The binding site on this target, a DUF5818 domain-containing protein from Sphingomonas, is mostly strand and loop, with greasy side chains lying among charged groups and glycines. A nanobody has to cover the nonpolar patches while finding partners for the polar atoms it hides from water.

The target sequence: MLMIGAWIDETGTLIRNGDSFAFRRDLGGRYALELRCTPAGLVEQRVRLIGTLVGDNLVNADGVTPA

The starting nanobody: EVQLAESGGGLVEPGGSLRLSCAASGRTISNIPMGWGRQAPGKQRELVATILADGRAYYVDSVKGRFTISRDNAKNTVYLQMNSLKPEDTAVYYCNAREVEDFILLGVSWGQGTQVTVSS

Predicted complex (target, then binder):
């Protein structure tokens, strides 16, 4: 189980959920995402997520890149 | 590409304090996450502290209340104030930067490390 402040570097699928975004982890489960910008071209694509765990299954994303 | 240079490590008695500095060059660090990790002999490198671009700071439980990460954007420098040091804090401390451009990770950079030894 990851602790708050943990470094996240994972592959998975970027999902739009209404007016927010989530990340379906290859390892199982999901993260809700804090994004500073809308990654329109990557929605429903496999991506590498780099970020910081900032809450219960909440990741502040530093970047999302095609996987 | 950012270059990171740590300083401020040394030998200190239990209960003492040290302030580590991480001078960055090659790019401005004001808009990227910065952090500190450490590696004790025979152990994996572990996260110690992270500071986000918006100023939020996070710490592993073992250092909460004792360590403070901070950033001085004018000096392009990150600090780790370490108080109430314990022998288990003995490690090489590494500064890191997660270089992000236009929401794409360009890479993660680490410095060369600075040794902190806490012993009586």
């Amino acid at each position: 189980m990851l602790m708050i402040g943990a470094w996240i570097d994972e592959t998975g699928t970027l999902i739009r959920n209404g007016d927010s975004f989530a990340f379906r982890r290859d390892l199982g489960g999901r993260y809700a995402l804090e994004l500073r910008c809308t990654p329109a071209g990557l929605v429903e694509q496999r991506v590498r997520l780099i970020g910081t765990l900032v809450g219960d299954n909440l990741v502040n994303a530093d970047g999302v890149t095609p996987a | 590409e950012v270059q990171l240079a740590e300083s401020g490590g040394g030998l200190v008695e239990p209960g003492g304090s040290l302030r580590l500095s991480c001078a960055a060059s090659g790019r401005t660090i004001s808009n990227i996450p910065m952090g500190w990790g450490r590696q004790a002999p025979g152990k994996q490198r572990e996260l110690v502290a992270t500071i986000l671009a918006d100023g939020r700071a996070y710490y592993v439980d073992s250092v909460k209340g004792r360590f403070t990460i901070s950033r001085d954007n004018a000096k392009n420098t990150v600090y780790l104030q370490m108080n109430s040091l314990k022998p288990e804090d003995t490690a090489v401390y590494y500064c890191n930067a997660r270089e992000v451009e236009d929401f794409i990770l360009l890479g993660v950079s680490w410095g060369q490390g600075t040794q902190v030894t806490v012993s009586s």

Every structure and binding effect described here was computed, and none was measured. Numbering runs sequentially along each chain, without an antibody scheme. Residues belong to the binder unless identified as the target's, and the parent is the best design so far.

## Round 1: Position 58

With Tyr58Asp in place, the binder was predicted to underperform the parent. Tyr58, in CDR2, had lain against target Ile4, Gly5 and Val54. The variant could not be placed reliably, but a small, charged side chain was probably a poor cover for this nonpolar patch.

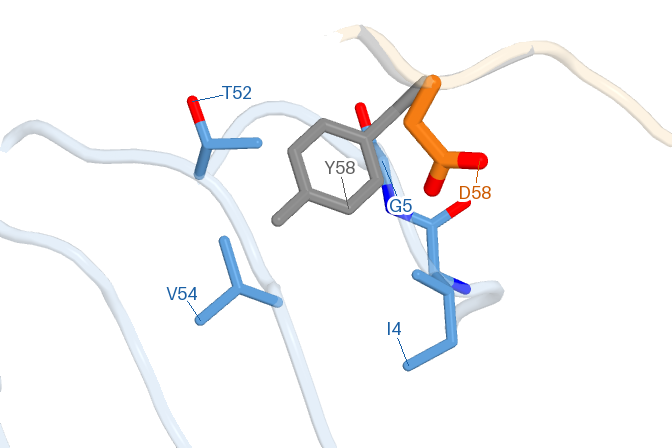
Tyr58Asp laid onto the parent's pose near target Ile4, Gly5, Thr52 and Val54, with the old side chain gray, the new one orange and target residues blue. The close-ups each come from a single predicted structure, whose polar contacts are dashed; some don't hold up in repeat predictions, and the text doesn't count them.

## Round 2: Positions 56 and 104

The next mutations were Arg56His/Ile104Val, and predicted binding declined. Arg56 in CDR2 had formed a salt bridge with target Glu34, while Ile104 in CDR3 had touched target Thr65. No dependable pose emerged. Histidine, shorter and mostly neutral, would struggle to keep the bridge, though either mutation could have been responsible.

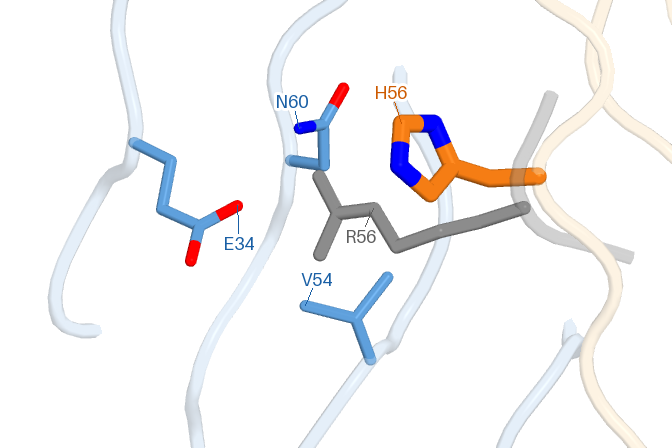
Arg56His with target Glu34, Val54 and Asn60.

## Round 3: Positions 31 and 56

Asn31Tyr/Arg56Tyr came out likely looser than the parent in the model. Asn31 in CDR1 had made no lasting contact, and tyrosine at 56 could offer target Glu34 no positive charge. With two mutations and an uncertain pose, the lost bridge was only a plausible cause.

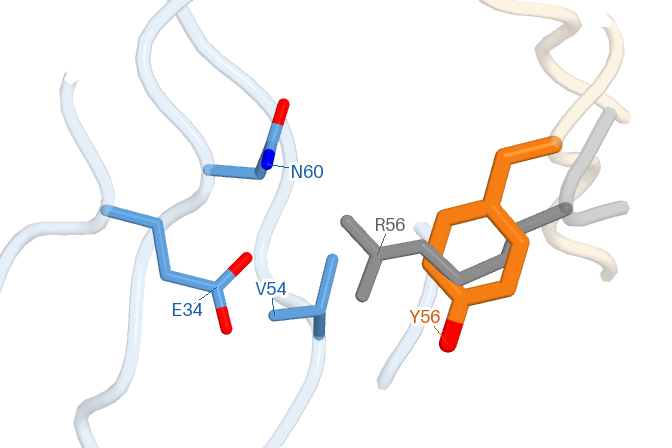
Arg56Tyr with target Glu34, Val54 and Asn60.

## Round 4: Position 52

Carrying Leu52Phe, the binder was predicted to fall behind the parent. This CDR2 leucine had rested on target Thr52 and Asn60. The variant's placement was unresolved, but a larger, rigid ring may have crowded that spot.

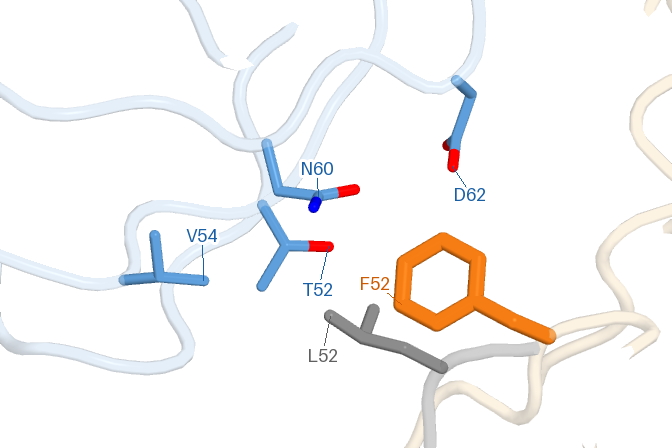
Leu52Phe with target Thr52, Val54, Asn60 and Asp62.

## Round 5: Positions 58 and 104

The binder received Tyr58Phe/Ile104Leu, and the computed outcome was an improvement. Phe58 kept the contacts with target Ile4, Gly5 and Val54, while Leu104 only grazed target Thr65. Shedding a hydroxyl may have suited the nonpolar patch, but the contacts did not explain the gain. Both mutations were carried forward.

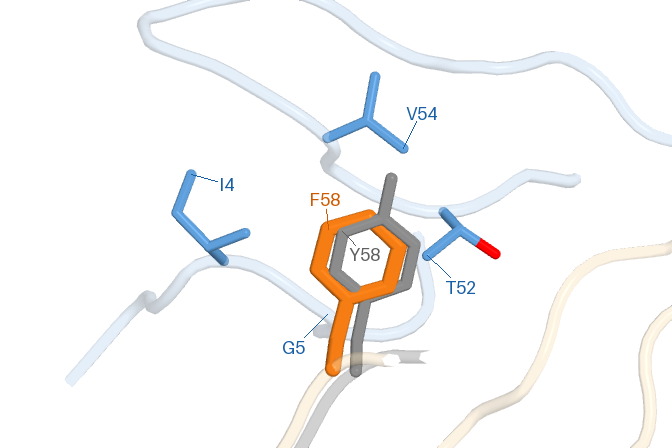
Tyr58Phe with target Ile4, Gly5, Thr52 and Val54.

## Round 6: Positions 32, 102 and 105

Ile32Phe/Asp102Gly/Leu105Pro was modelled as likely far tighter than the parent. Position 32 in CDR1 made no stable contact before or after. In CDR3, Gly102 brushed target Arg36 and Asp62, where aspartate had held no contact, and Pro105 kept leucine's packing on target Ile50 while adding target Gly63.

Glycine permits unusual backbone angles and proline restricts them, so together they may have shaped the loop favorably. Removing an acid near target Asp62 could also have helped. No mutation was isolated, and all three entered the parent.

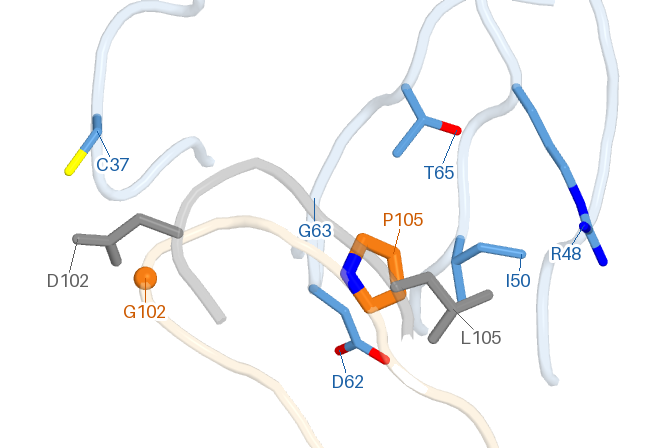
Leu105Pro and Asp102Gly with target Cys37, Arg48, Ile50, Asp62, Gly63 and Thr65.

## Round 7: Position 96

With Asn96Tyr, the binder was predicted to outperform the parent. Asparagine at the base of CDR3 had touched target Trp7, and tyrosine both packed against it and hydrogen-bonded to it. A broad ring with a polar tip plausibly suited tryptophan's similar chemistry. Two starting contacts also returned: Pro33 against target Asp62, and a backbone hydrogen bond between Phe103 and target Val64. Tyr96 was kept.

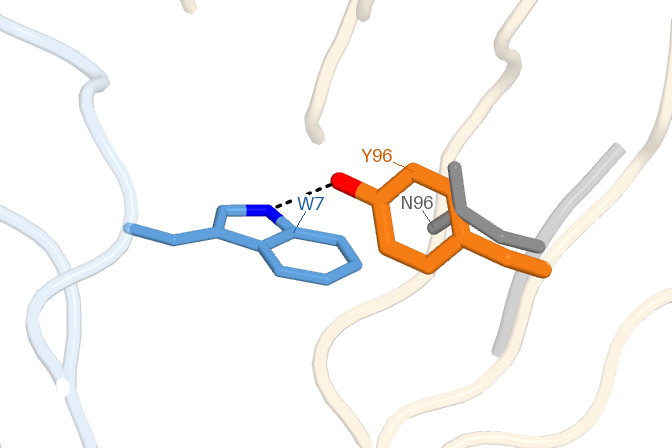
Asn96Tyr with target Trp7.

## Round 8: Positions 31 and 98

Asn31Gln/Arg98Gln was introduced, and predicted binding fell sharply. Position 31 lost only a glancing contact with target Arg36. Arg98 in CDR3, however, had packed on target Trp7, hydrogen-bonded to target Thr52 and the backbone of target Gly51, and formed a salt bridge with target Asp62. Shorter, neutral Gln98 merely touched target Ile50, and the hydrogen bonds from Tyr96 and Phe103 vanished. Losing arginine's network was the likelier cause.

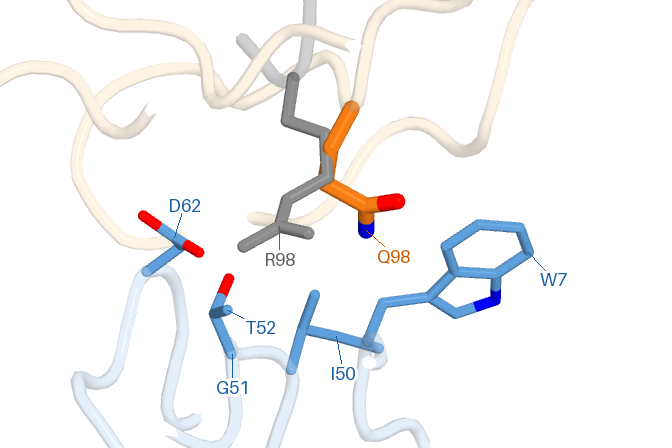
Arg98Gln with target Trp7, Ile50, Gly51, Thr52 and Asp62.

## Round 9: Positions 56 and 103

Arg56Lys/Phe103Met was expected to bind much more loosely than the parent. Arg56 had paired with target Glu34 and leaned on target Val54, while the Phe103 ring in CDR3 had covered target Cys37 and Pro39. No trustworthy pose remained. Lysine preserved charge and methionine preserved greasiness, so the flat shape of one or both originals may have mattered.

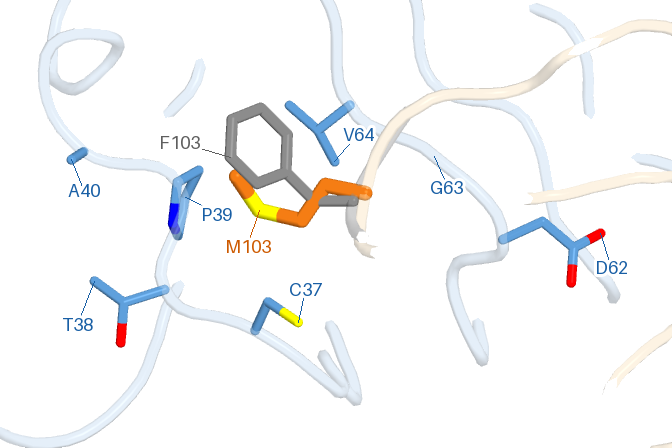
Phe103Met with target Cys37, Thr38, Pro39, Ala40, Asp62, Gly63 and Val64.

## Round 10: Position 108

With Val108Thr in place, the binder trailed the parent in predicted binding. Both versions of this CDR3 residue packed on target Trp7. Threonine has nearly valine's shape but swaps a methyl for a hydroxyl, which was probably costly to bury against the ring.

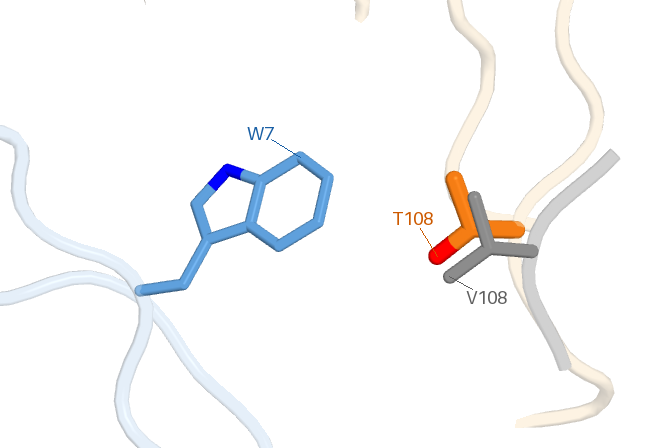
Val108Thr with target Trp7.

## Round 11: Position 53

The mutation was Ala53Pro, and predicted binding was essentially unchanged. Neither residue at this CDR2 position held contact with the target, and the loop apparently tolerated proline. The parent kept alanine.

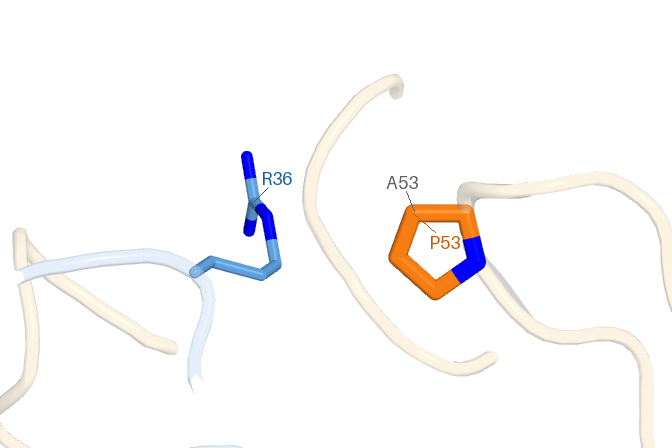
Ala53Pro with target Arg36.

## Round 12: Positions 96 and 100

Tyr96Asp/Val100Thr was computed to be much looser than the parent. Asp96 lost both interactions with target Trp7. In CDR3, Val100 had packed on target Asp62, whereas Thr100 just skimmed target Ile50. The pose shifted, separating framework Leu47 from target Trp7 and breaking the Arg98 hydrogen bond to target Thr52. New contacts with target Met3 and Gly5 evidently did not compensate.

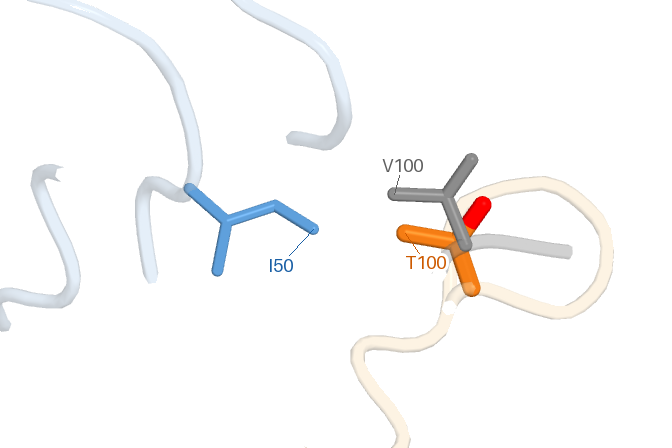
Val100Thr with target Ile50, the old binder laid onto the new pose.

## Round 13: Positions 58 and 96

Bearing Phe58Tyr/Tyr96Gln, the binder was predicted to do far worse than the parent. Tyr58 kept target Ile4, Gly5 and Val54 but lost phenylalanine's contact with target Thr52. Gln96 and Leu47 no longer engaged target Trp7, and Arg98 lost its salt bridge. As in round 12, removing Tyr96 may have unsettled its neighbors, though its share of the loss was not isolated.

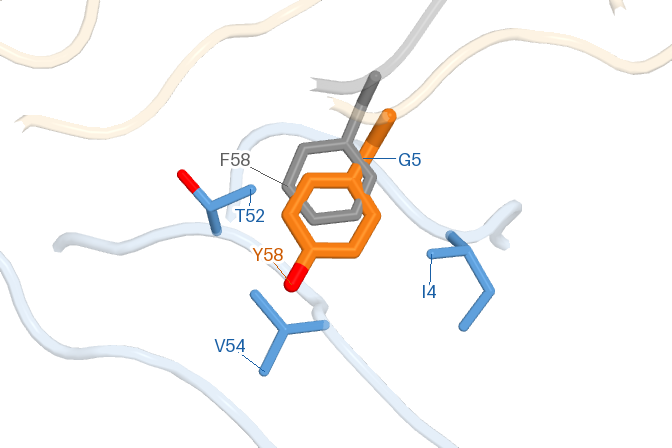
Phe58Tyr with target Ile4, Gly5, Thr52 and Val54.

## Round 14: Positions 56, 98 and 103

Arg56Pro/Arg98Tyr/Phe103Asp brought a large decline in predicted binding. It removed the arginines paired with target Glu34 and Asp62, along with the ring on target Cys37 and Pro39. Added negative charge probably suited those unpartnered acids poorly, but without a credible pose the effects could not be separated.

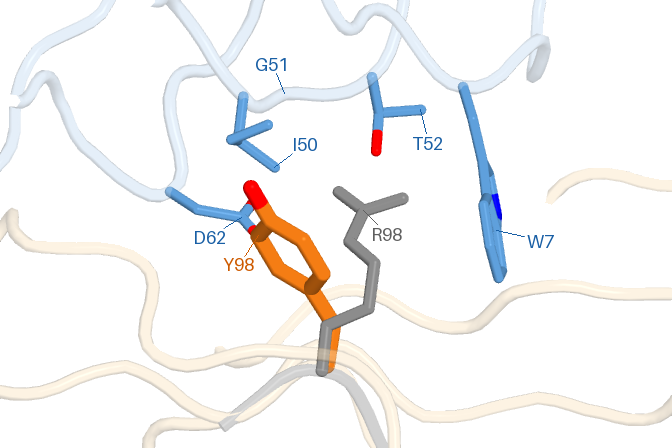
Arg98Tyr laid onto the parent's pose, with target Trp7, Ile50, Gly51, Thr52 and Asp62.

## Round 15: Positions 96 and 105

Tyr96Asn/Pro105Phe was modelled as likely looser than the parent. Asn96 made no steady contact with target Trp7, while Phe105 covered target Ile50 and Gly63 as proline had. Given round 7, losing tyrosine could have been explanation enough, leaving the effect of Phe105 unclear.

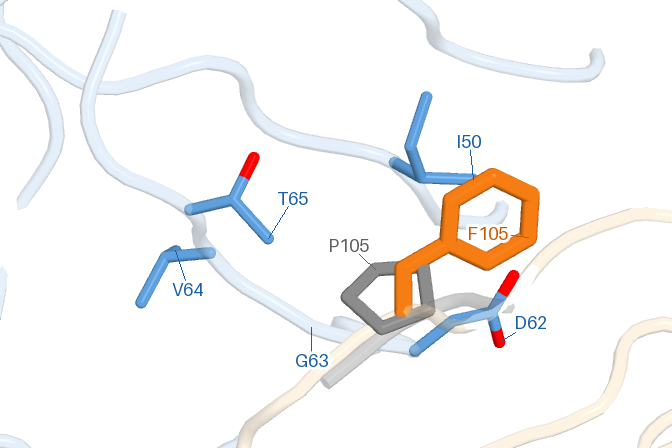
Pro105Phe with target Ile50, Asp62, Gly63, Val64 and Thr65.

## Round 16: Positions 96 and 103

With Tyr96Asn/Phe103Tyr, the binder was predicted to underperform the parent. Tyr103 retained phenylalanine's contacts, added a hydrogen bond to the backbone of target Cys37, and touched target Gly63, which Pro105 released. Asn96 again failed to engage target Trp7, a loss that may have masked any benefit at 103.

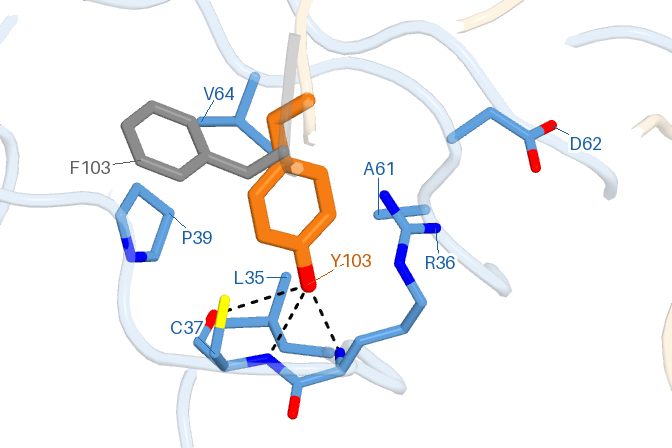
Phe103Tyr with target Leu35, Arg36, Cys37, Pro39, Ala61, Asp62 and Val64.

## What this target wants

The best design came from round 7 and carried Ile32Phe/Tyr58Phe/Asn96Tyr/Asp102Gly/Ile104Leu/Leu105Pro. It was predicted to bind far better than the start, with moderate confidence in its interface.

Its sequence: EVQLAESGGGLVEPGGSLRLSCAASGRTISNFPMGWGRQAPGKQRELVATILADGRAFYVDSVKGRFTISRDNAKNTVYLQMNSLKPEDTAVYYCYAREVEGFLPLGVSWGQGTQVTVSS

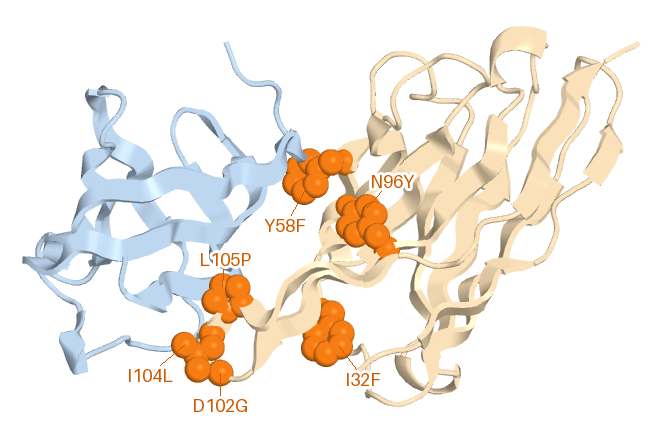
The final complex, with the target pale blue, the binder pale orange and side chains that differ from the start as orange spheres.

The predictions favored enclosing target Trp7 with Tyr96, nonpolar Val108, and framework Leu47 and Trp110. They also favored arginine at 98 for target Gly51, Thr52 and Asp62, and at 56 for target Glu34, although neither arginine was replaced alone.

Elsewhere, the preferred model placed aromatic rings at 58, over target Ile4, Gly5 and Val54, and at 103, over target Cys37 and Pro39. Leucine suited 52, and CDR3 did well with Gly102 and Pro105 together, the latter on target Ile50 and Gly63.

The predictions argued against an acid at 58, phenylalanine at 52, a hydroxyl at 108, smaller polar residues at 96, and giving up either arginine.